The binder covers a mixed surface on a DUF4258 domain-containing protein from Hyphomicrobiales: a loop with an exposed leucine, a strand offering backbone hydrogen bonds, and neighbouring helices that present several basic side chains.

Target sequence: MKQPWSPAFATRTINEIGSSLKLTISYTAHAKQRMLERDLVIGDVKYVLKRGFVHEEPEQSTQVGLYKYKIESRTPNSNNRTVRLIIIPDNTSFWVKIVSIMWSDET

Starting nanobody (VHH): QLQLVESGGGLVQAGGSLRLSCTASGSTDGMGWFRQGPGKEREFVASIDLVDGDTYYVDSVKGRFTISRDNAKNTLYLQMNSLKSEDTAVYYCAAKALGDLYGRLHWGKGTRVTVSS

Predicted starting complex, target first:
Amino acid sequence: MKQPWSPAFATRTINEIGSSLKLTISYTAHAKQRMLERDLVIGDVKYVLKRGFVHEEPEQSTQVGLYKYKIESRTPNSNNRTVRLIIIPDNTSFWVKIVSIMWSDET
Amino acid sequence: QLQLVESGGGLVQAGGSLRLSCTASGSTDGMGWFRQGPGKEREFVASIDLVDGDTYYVDSVKGRFTISRDNAKNTLYLQMNSLKSEDTAVYYCAAKALGDLYGRLHWGKGTRVTVSS
Repeated sequence: MKQPWSPAFATRTINEIGSSLKLTISYTAHAKQRMLERDLVIGDVKYVLKRGFVHEEPEQSTQVGLYKYKIESRTPNSNNRTVRLIIIPDNTSFWVKIVSIMWSDET
Repeated sequence: QLQLVESGGGLVQAGGSLRLSCTASGSTDGMGWFRQGPGKEREFVASIDLVDGDTYYVDSVKGRFTISRDNAKNTLYLQMNSLKSEDTAVYYCAAKALGDLYGRLHWGKGTRVTVSS
């Protein structure tokens, strides 16, 4: 299925990628710093990919044919706060770039 | 570097069973099996998430293959029942090192399974 995906299709597809042993993750320097500031670990990122939800339409990325998605969930380590990832998935290669990480209630 | 050693391959009649083993040299957060049949690309078979215990299978092996792990021995198993000729392949153990930020996949050298008619 070509991107952009609807929120419902994106949720299912990102969860499938996140559950795959083939999953490869990359992070921007910004995303790594955000994780440290929030005491979030790779397990939180993997959990959100695997079990999170996309509620909004995607935005165009700088890579042709790839889009940015907001996917979010509470995680076992998040103390009841919702973790939001800004990601660029590639379902062909099972690759996900983590562009940013935040609490869903921050601005 | 994470090292993976497979064993348990061999020749078996169709309808028979084999159990594959894979021992990892270090801690992992995900392990699985892939296979490569003659003239084919390497394909996913089964995996287990070692953090939450979830298991995953390719459709063609569901109900016939069972993946499991012995945490104390750092060993992954694949119980293969009701084997078919199409299951003939080199089976590769694959794993992700615990704490690897990028989720990079490490591979064993493979163990050969031949299913005779």

Numbering runs sequentially along each chain, without an antibody scheme. All the structures and binding effects here come from computation rather than measurement.

At the outset, binder residues F34, S47, K96 and L105 surround the target's L21. The binder's D29 pairs with target K46, while its D49, D52 and D54 face target K50 and R51. In the binder's CDR3, L101 and Y102 hydrogen-bond to the target strand at Y27 and I25. Each variant is built on the parent sequence, meaning the best design so far.

## Variant 1: D29E, D54R, L101E

The mutant D29E/D54R/L101E is predicted to be strongly affinity-reducing. In the parent sequence, D54 forms salt bridges with target K50 and R51, so an arginine there would probably be repelled. L101E also puts a charge where leucine lies against target Y27 and K32, and D29E lengthens the partner of target K46. No reliable binding mode emerges, and the three effects cannot be separated.

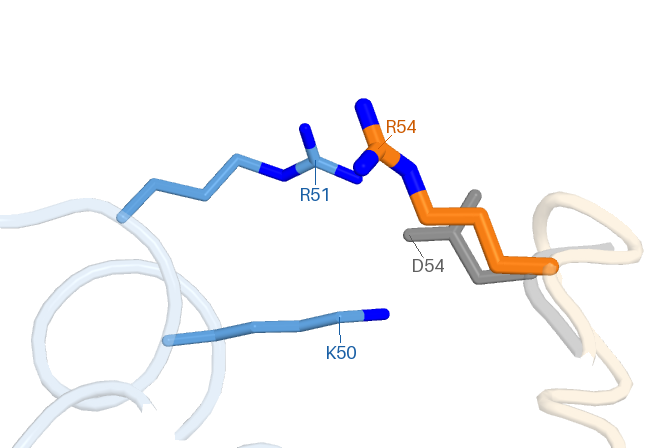
Binder D54R near target K50 and R51, overlaid on the parent's pose, with the old side chain gray, the new one orange and target residues blue. The close-ups each come from a single predicted structure, whose polar contacts are dashed; the text goes by what most predictions agree on, which may be fewer bonds.

## Variant 2: S47I, Y56N, L101Y

With S47I, Y56N and L101Y in place, predicted binding is far weaker than for the parent sequence. All three original side chains rest on the target: S47 on L21, Y56 on S19, and L101 on Y27 and K32. Enlarging two and shrinking the other may spoil the fit, but the complex is too uncertain to show where.

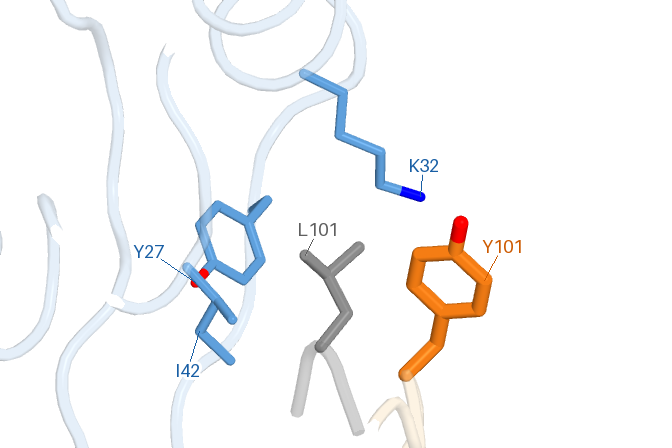
Binder L101Y, superimposed on the parent's pose, with target Y27, K32 and I42.

## Variant 3: S47V

Next comes S47V alone, and modelled binding drops sharply. Serine sits against the target's L21, and with valine the nanobody no longer docks convincingly. A hydrophobic side chain looks a natural match for leucine, but I suspect this spot lacks room for a beta branch or needs the hydroxyl. Either would also fit the isoleucine in variant 2.

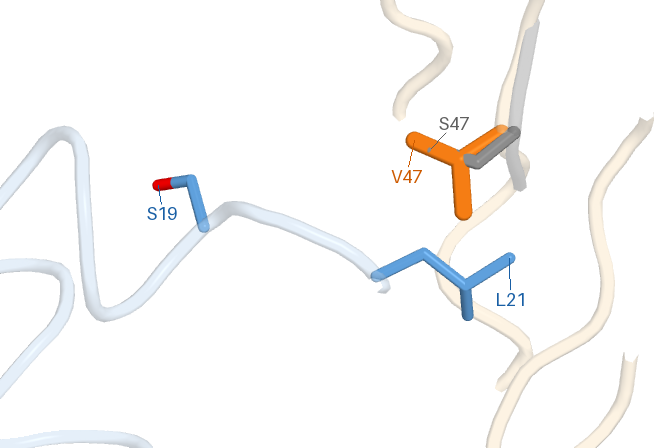
Binder S47V, placed on the parent's pose, beside target S19 and L21.

## Variant 4: Y56S, L101F, Y102R

The combination Y56S/L101F/Y102R is computed to be strongly affinity-reducing. Binder Y102 normally pairs its backbone with target I25 and hydrogen-bonds to K32, so arginine would bring a positive charge close to that lysine. The other mutations remove the ring lying on target S19 and add bulk beside Y27. Any of these could contribute, and the new contacts are unresolved.

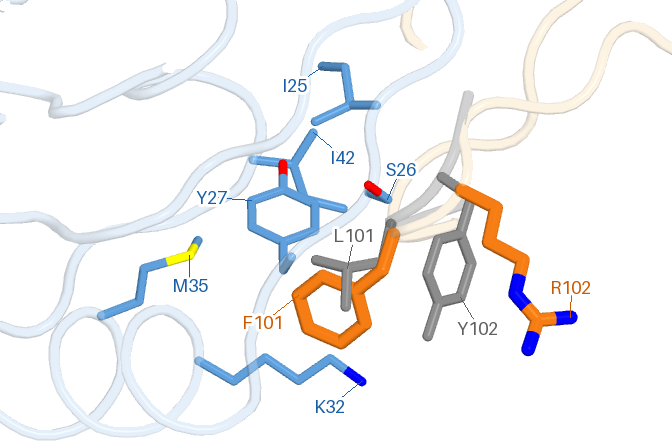
Binder L101F and Y102R with target I25, S26, Y27, K32, M35 and I42.

## Variant 5: G30A

With G30A in place, the nanobody is predicted to engage the target better than the parent sequence does. Both glycine and alanine only graze the target's L21, so the contacts do not explain the gain. Alanine restricts the backbone and might steady the loop carrying the binder's D29. G30A is carried forward into the parent sequence.

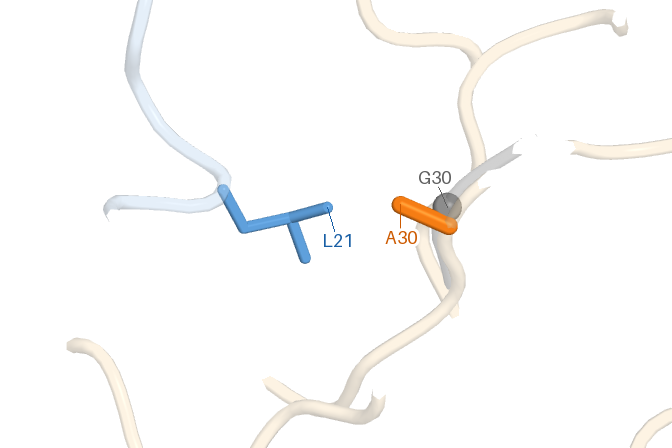
Binder G30A next to target L21.

## Variant 6: L101W

On trying L101W, predicted binding falls steeply. Leucine fits against target Y27 and K32 while its backbone hydrogen-bonds to Y27, whereas tryptophan yields no dependable placement. The indole is plausibly too large to fit while the backbone stays close to the strand.

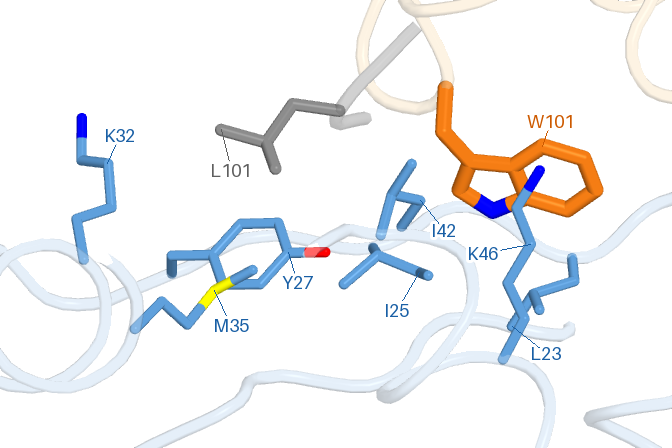
Binder L101W, overlaid on the parent's pose, among target L23, I25, Y27, K32, M35, I42 and K46.

## Variant 7: L101I

The mutant L101I is classed as affinity-reducing in the prediction. Isoleucine still lies against target Y27 and now reaches I42, but it loses the K32 contact and the backbone hydrogen bond to Y27. In this background, the new hydrophobic contact apparently does not repay those losses, and the parent sequence keeps leucine.

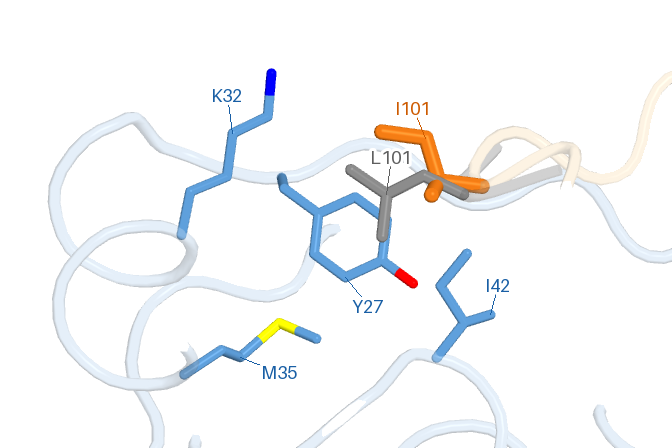
Binder L101I with target Y27, K32, M35 and I42.

## Variant 8: V51T, G99Y, L101I

With V51T, G99Y and L101I together, the target is expected to be bound far less well than by the parent sequence. Binder V51 has no persistent target contact, and G99 only brushes target I42. L101I is already unfavourable alone, but without a trustworthy complex the contacts cannot account for this larger loss.

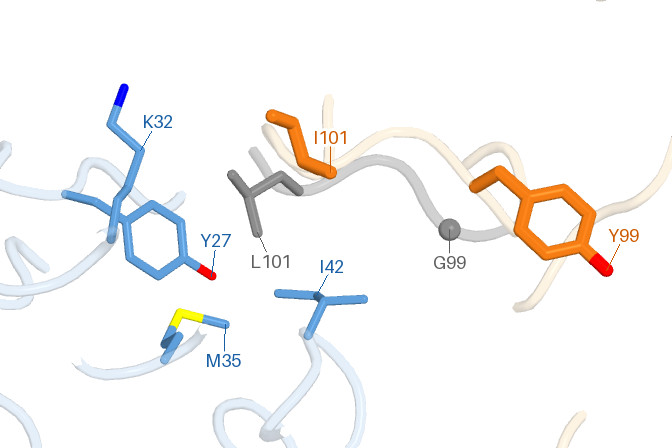
Binder L101I and G99Y, set on the parent's pose, with target Y27, K32, M35 and I42.

## Variant 9: D49E, G103Y, L105F

This variant tries D49E, G103Y and L105F, and computed binding drops a long way. In the parent sequence, D49 pairs with target K50, G103 skims L23 and T24, and L105 leans on L21. Every replacement is larger, so crowding is a reasonable guess, though no clear pose is available to locate it.

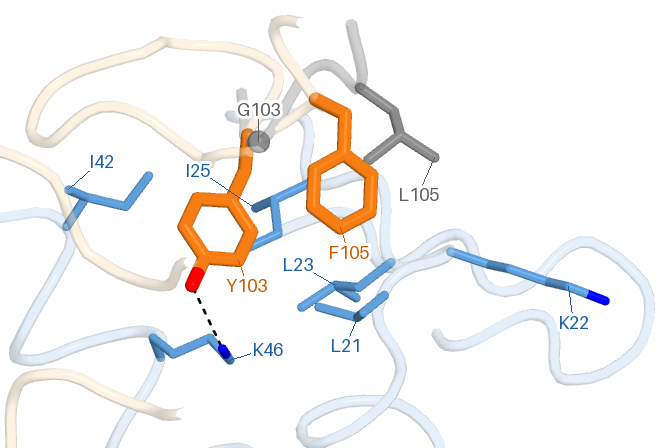
Binder G103Y and L105F with target L21, K22, L23, I25, I42 and K46.

## Variant 10: A30S, L98A, G99Y

The mutant A30S/L98A/G99Y comes out as strongly affinity-reducing in the model. The original residues hardly meet the target: A30 is at the fringe of L21, G99 at the fringe of I42, and L98 has no lasting contact. The variant nonetheless lacks a well-defined pose, which might reflect altered loop conformations.

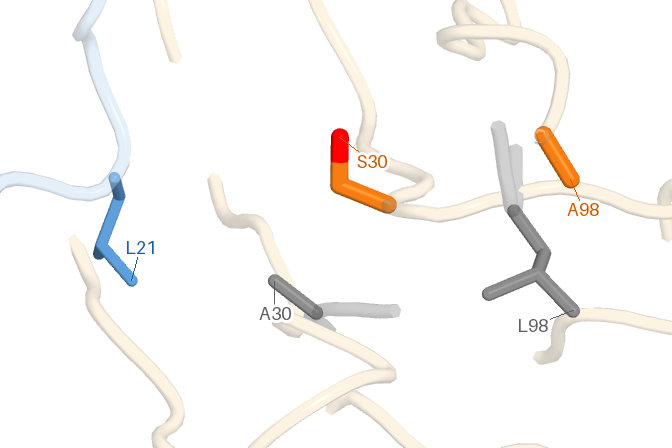
Binder A30S and L98A with target L21.

## Variant 11: A30S, G99D, Y102N

With A30S, G99D and Y102N in place, modelled engagement is much poorer than for the parent sequence. There, Y102 lies against target Y27 as well as bonding to I25 and K32. Asparagine could keep the backbone pairing but lacks the ring and its reach, while G99D puts a charge near the target's hydrophobic I42. Both are only possible causes, since the docking is uncertain and A30S comes with them.

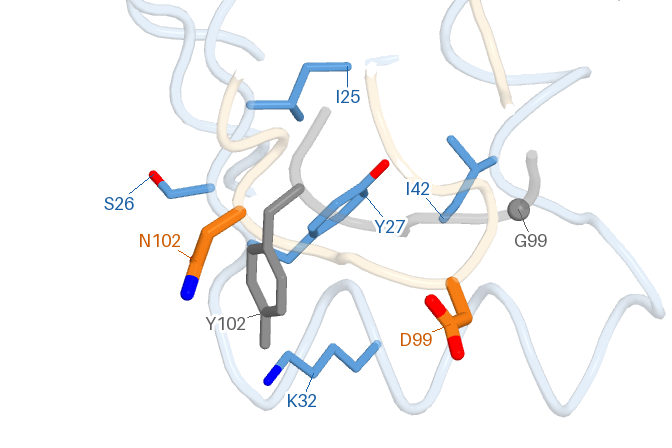
Binder Y102N and G99D with target I25, S26, Y27, K32 and I42.

## Variant 12: D29E, G32N, G103Y

Here the mutations are D29E, G32N and G103Y, and predicted binding falls heavily. Glutamate keeps the charge facing target K46 but changes its reach. The two binder glycines lie just within touch of the target, G32 at L21 and G103 at L23 and T24. Their replacements may fit poorly or strain the backbone, and no credible complex distinguishes these possibilities.

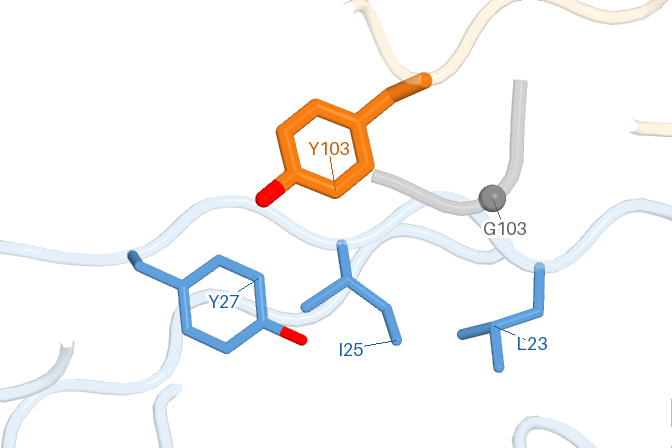
Binder G103Y, superimposed on the parent's pose, with target L23, I25 and Y27.

## Variant 13: D52P, L101I, L105Y

The set D52P/L101I/L105Y is predicted to be strongly affinity-reducing. Proline removes a carboxylate that bridges target K50 and R51, and it may distort CDR2. Tyrosine brings a larger, more polar group to target L21, and L101I alters the contact with Y27. The variant cannot be placed reliably, so the blame stays unassigned.

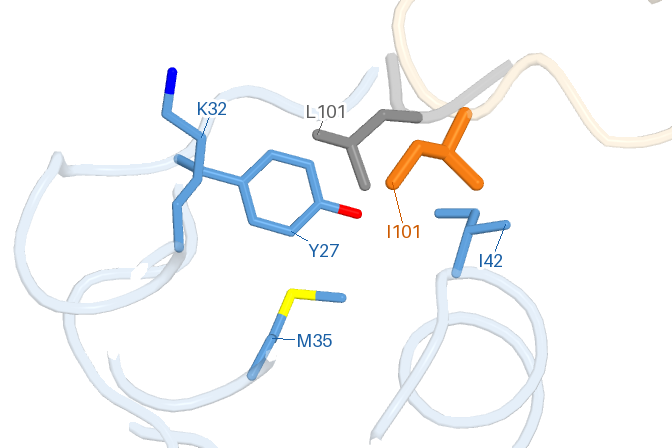
Binder L101I, overlaid on the parent's pose, near target Y27, K32, M35 and I42.

## Variant 14: D29E, G99Y, Y102L

Carrying D29E, G99Y and Y102L, the nanobody is expected to bind far worse than the parent sequence. A leucine side chain cannot hydrogen-bond to target K32 or offer a ring to Y27. The salt bridge to target K46 and the light contact with I42 may change too, but the resulting interface is undefined.

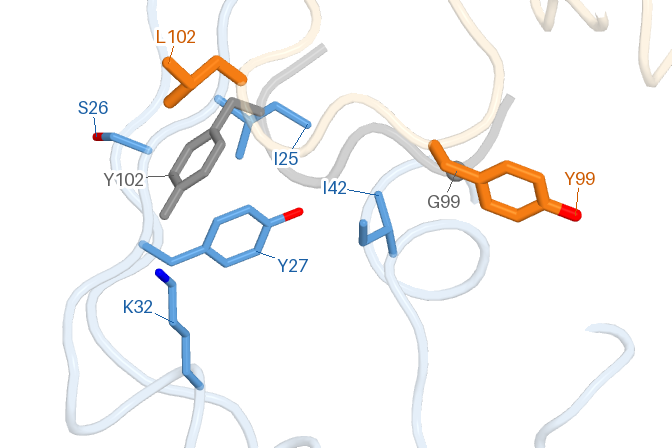
Binder Y102L and G99Y with target I25, S26, Y27, K32 and I42.

## Variant 15: D52Q

D52Q is tried alone, and computed binding drops sharply. Aspartate forms salt bridges with both K50 and R51 of the target, while the longer, neutral glutamine leaves no convincing pose. This suggests that polarity is not enough and that the basic patch needs a well-placed negative charge.

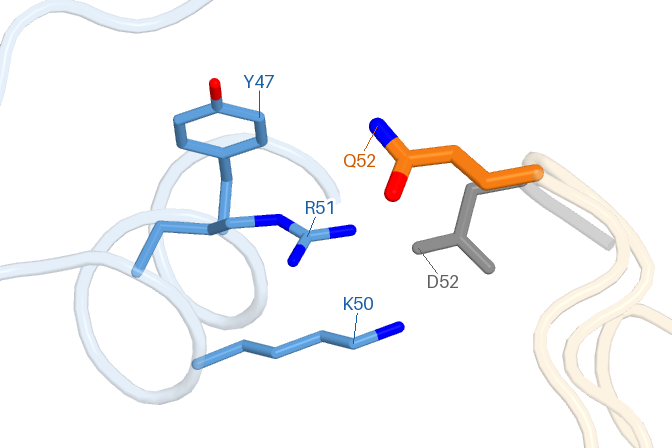
Binder D52Q, placed on the parent's pose, with target Y47, K50 and R51.

## Variant 16: A30I, A94Y, K96F

The mutant A30I/A94Y/K96F is modelled as strongly affinity-reducing. Binder K96 lies along target L21 and hydrogen-bonds to the backbone of L21 and L23, which a phenyl ring cannot do. Both alanines sit at the margin of that same L21, so enlarging them may add crowding. No settled pose tells these effects apart.

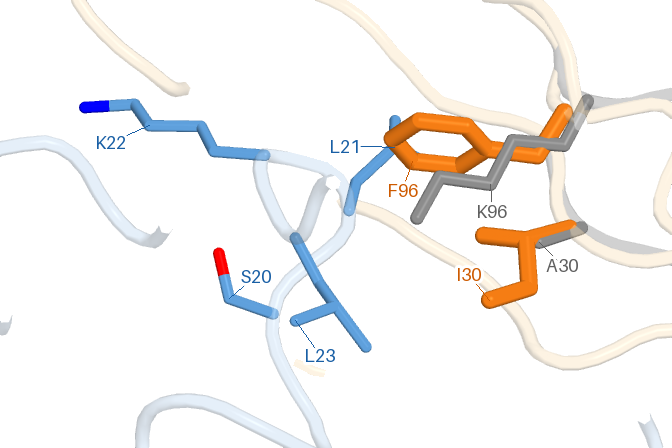
Binder K96F and A30I, set on the parent's pose, with target S20, L21, K22 and L23.

## Variant 17: G99Y, L101I, G103Q

With G99Y, L101I and G103Q in place, predicted engagement is far better than for the parent sequence. Where G103 only skims target L23 and T24, glutamine nestles against L23, I25, I42 and K46 and hydrogen-bonds to K46. Its methylenes suit the hydrophobic residues, and its amide suits the lysine.

Binder I101 again trades target K32 for I42, but this time it keeps the backbone hydrogen bond to Y27. Y99 makes no lasting contact, giving up glycine's light touch on I42. Q103 offers the most visible explanation, though no variant isolates it, and the behaviour of I101 evidently depends on its neighbours. All three mutations join the parent sequence.

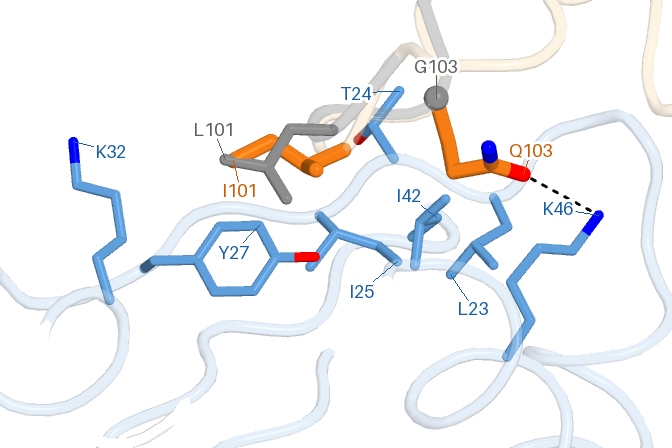
Binder L101I and G103Q with target L23, T24, I25, Y27, K32, I42 and K46.

## Variant 18: G32A, Q103L, L105D

When G32A, Q103L and L105D are tried, modelled binding falls far below that of the parent sequence. Q103L removes the amide available to target K46, L105D places a charge against the hydrophobic L21, and G32A adds a methyl near that leucine. Each is a plausible cost, and the complex is too poorly defined to choose among them.

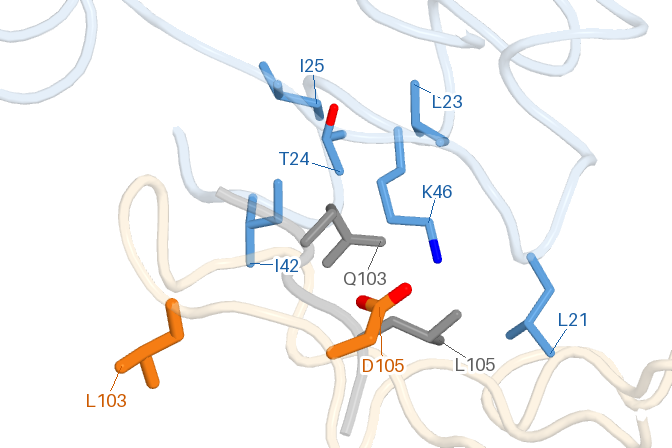
Binder Q103L and L105D, overlaid on the parent's pose, with target L21, L23, T24, I25, I42 and K46.

## What the predictions favour

The best design is variant 17, which carries G30A, G99Y, L101I and G103Q. It is predicted to bind far better than the starting nanobody, and its interface is modelled with confidence.

Final sequence: QLQLVESGGGLVQAGGSLRLSCTASGSTDAMGWFRQGPGKEREFVASIDLVDGDTYYVDSVKGRFTISRDNAKNTLYLQMNSLKSEDTAVYYCAAKALYDIYQRLHWGKGTRVTVSS

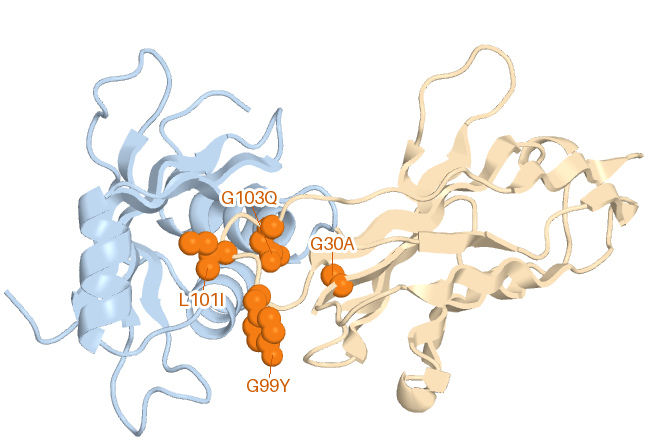
The final complex, with the target pale blue, the binder pale orange and the side chains that differ from the start as orange spheres.

The predictions favour acidic side chains opposite the target's basic patch: binder D29 for K46, D49 for K50, and D52 and D54 for both K50 and R51. The evidence is cleanest at D52, the only one mutated alone. Binder Y56 rests on target S19 and, in the final design, also hydrogen-bonds to K50.

Around the target's L21, they favour the binder's original enclosure of hydrophobic F34 and L105, a small S47, and K96 reaching the loop backbone. Nearby, alanine is preferred to glycine at binder position 30.

Along the target strand, they favour backbone hydrogen bonds from binder positions 101 and 102, with a medium aliphatic side chain at 101 and tyrosine at 102. Isoleucine at 101 is favoured only in company with Y99 and Q103, whose glutamine supplies both packing and a hydrogen bond.

The clearest things to avoid in the binder are valine at 47, a neutral glutamine at 52 and tryptophan at 101. Positive charge facing the target's lysines, negative charge on its hydrophobic residues and extra bulk around its L21 also look unfavourable, though that evidence comes mostly from combined mutations.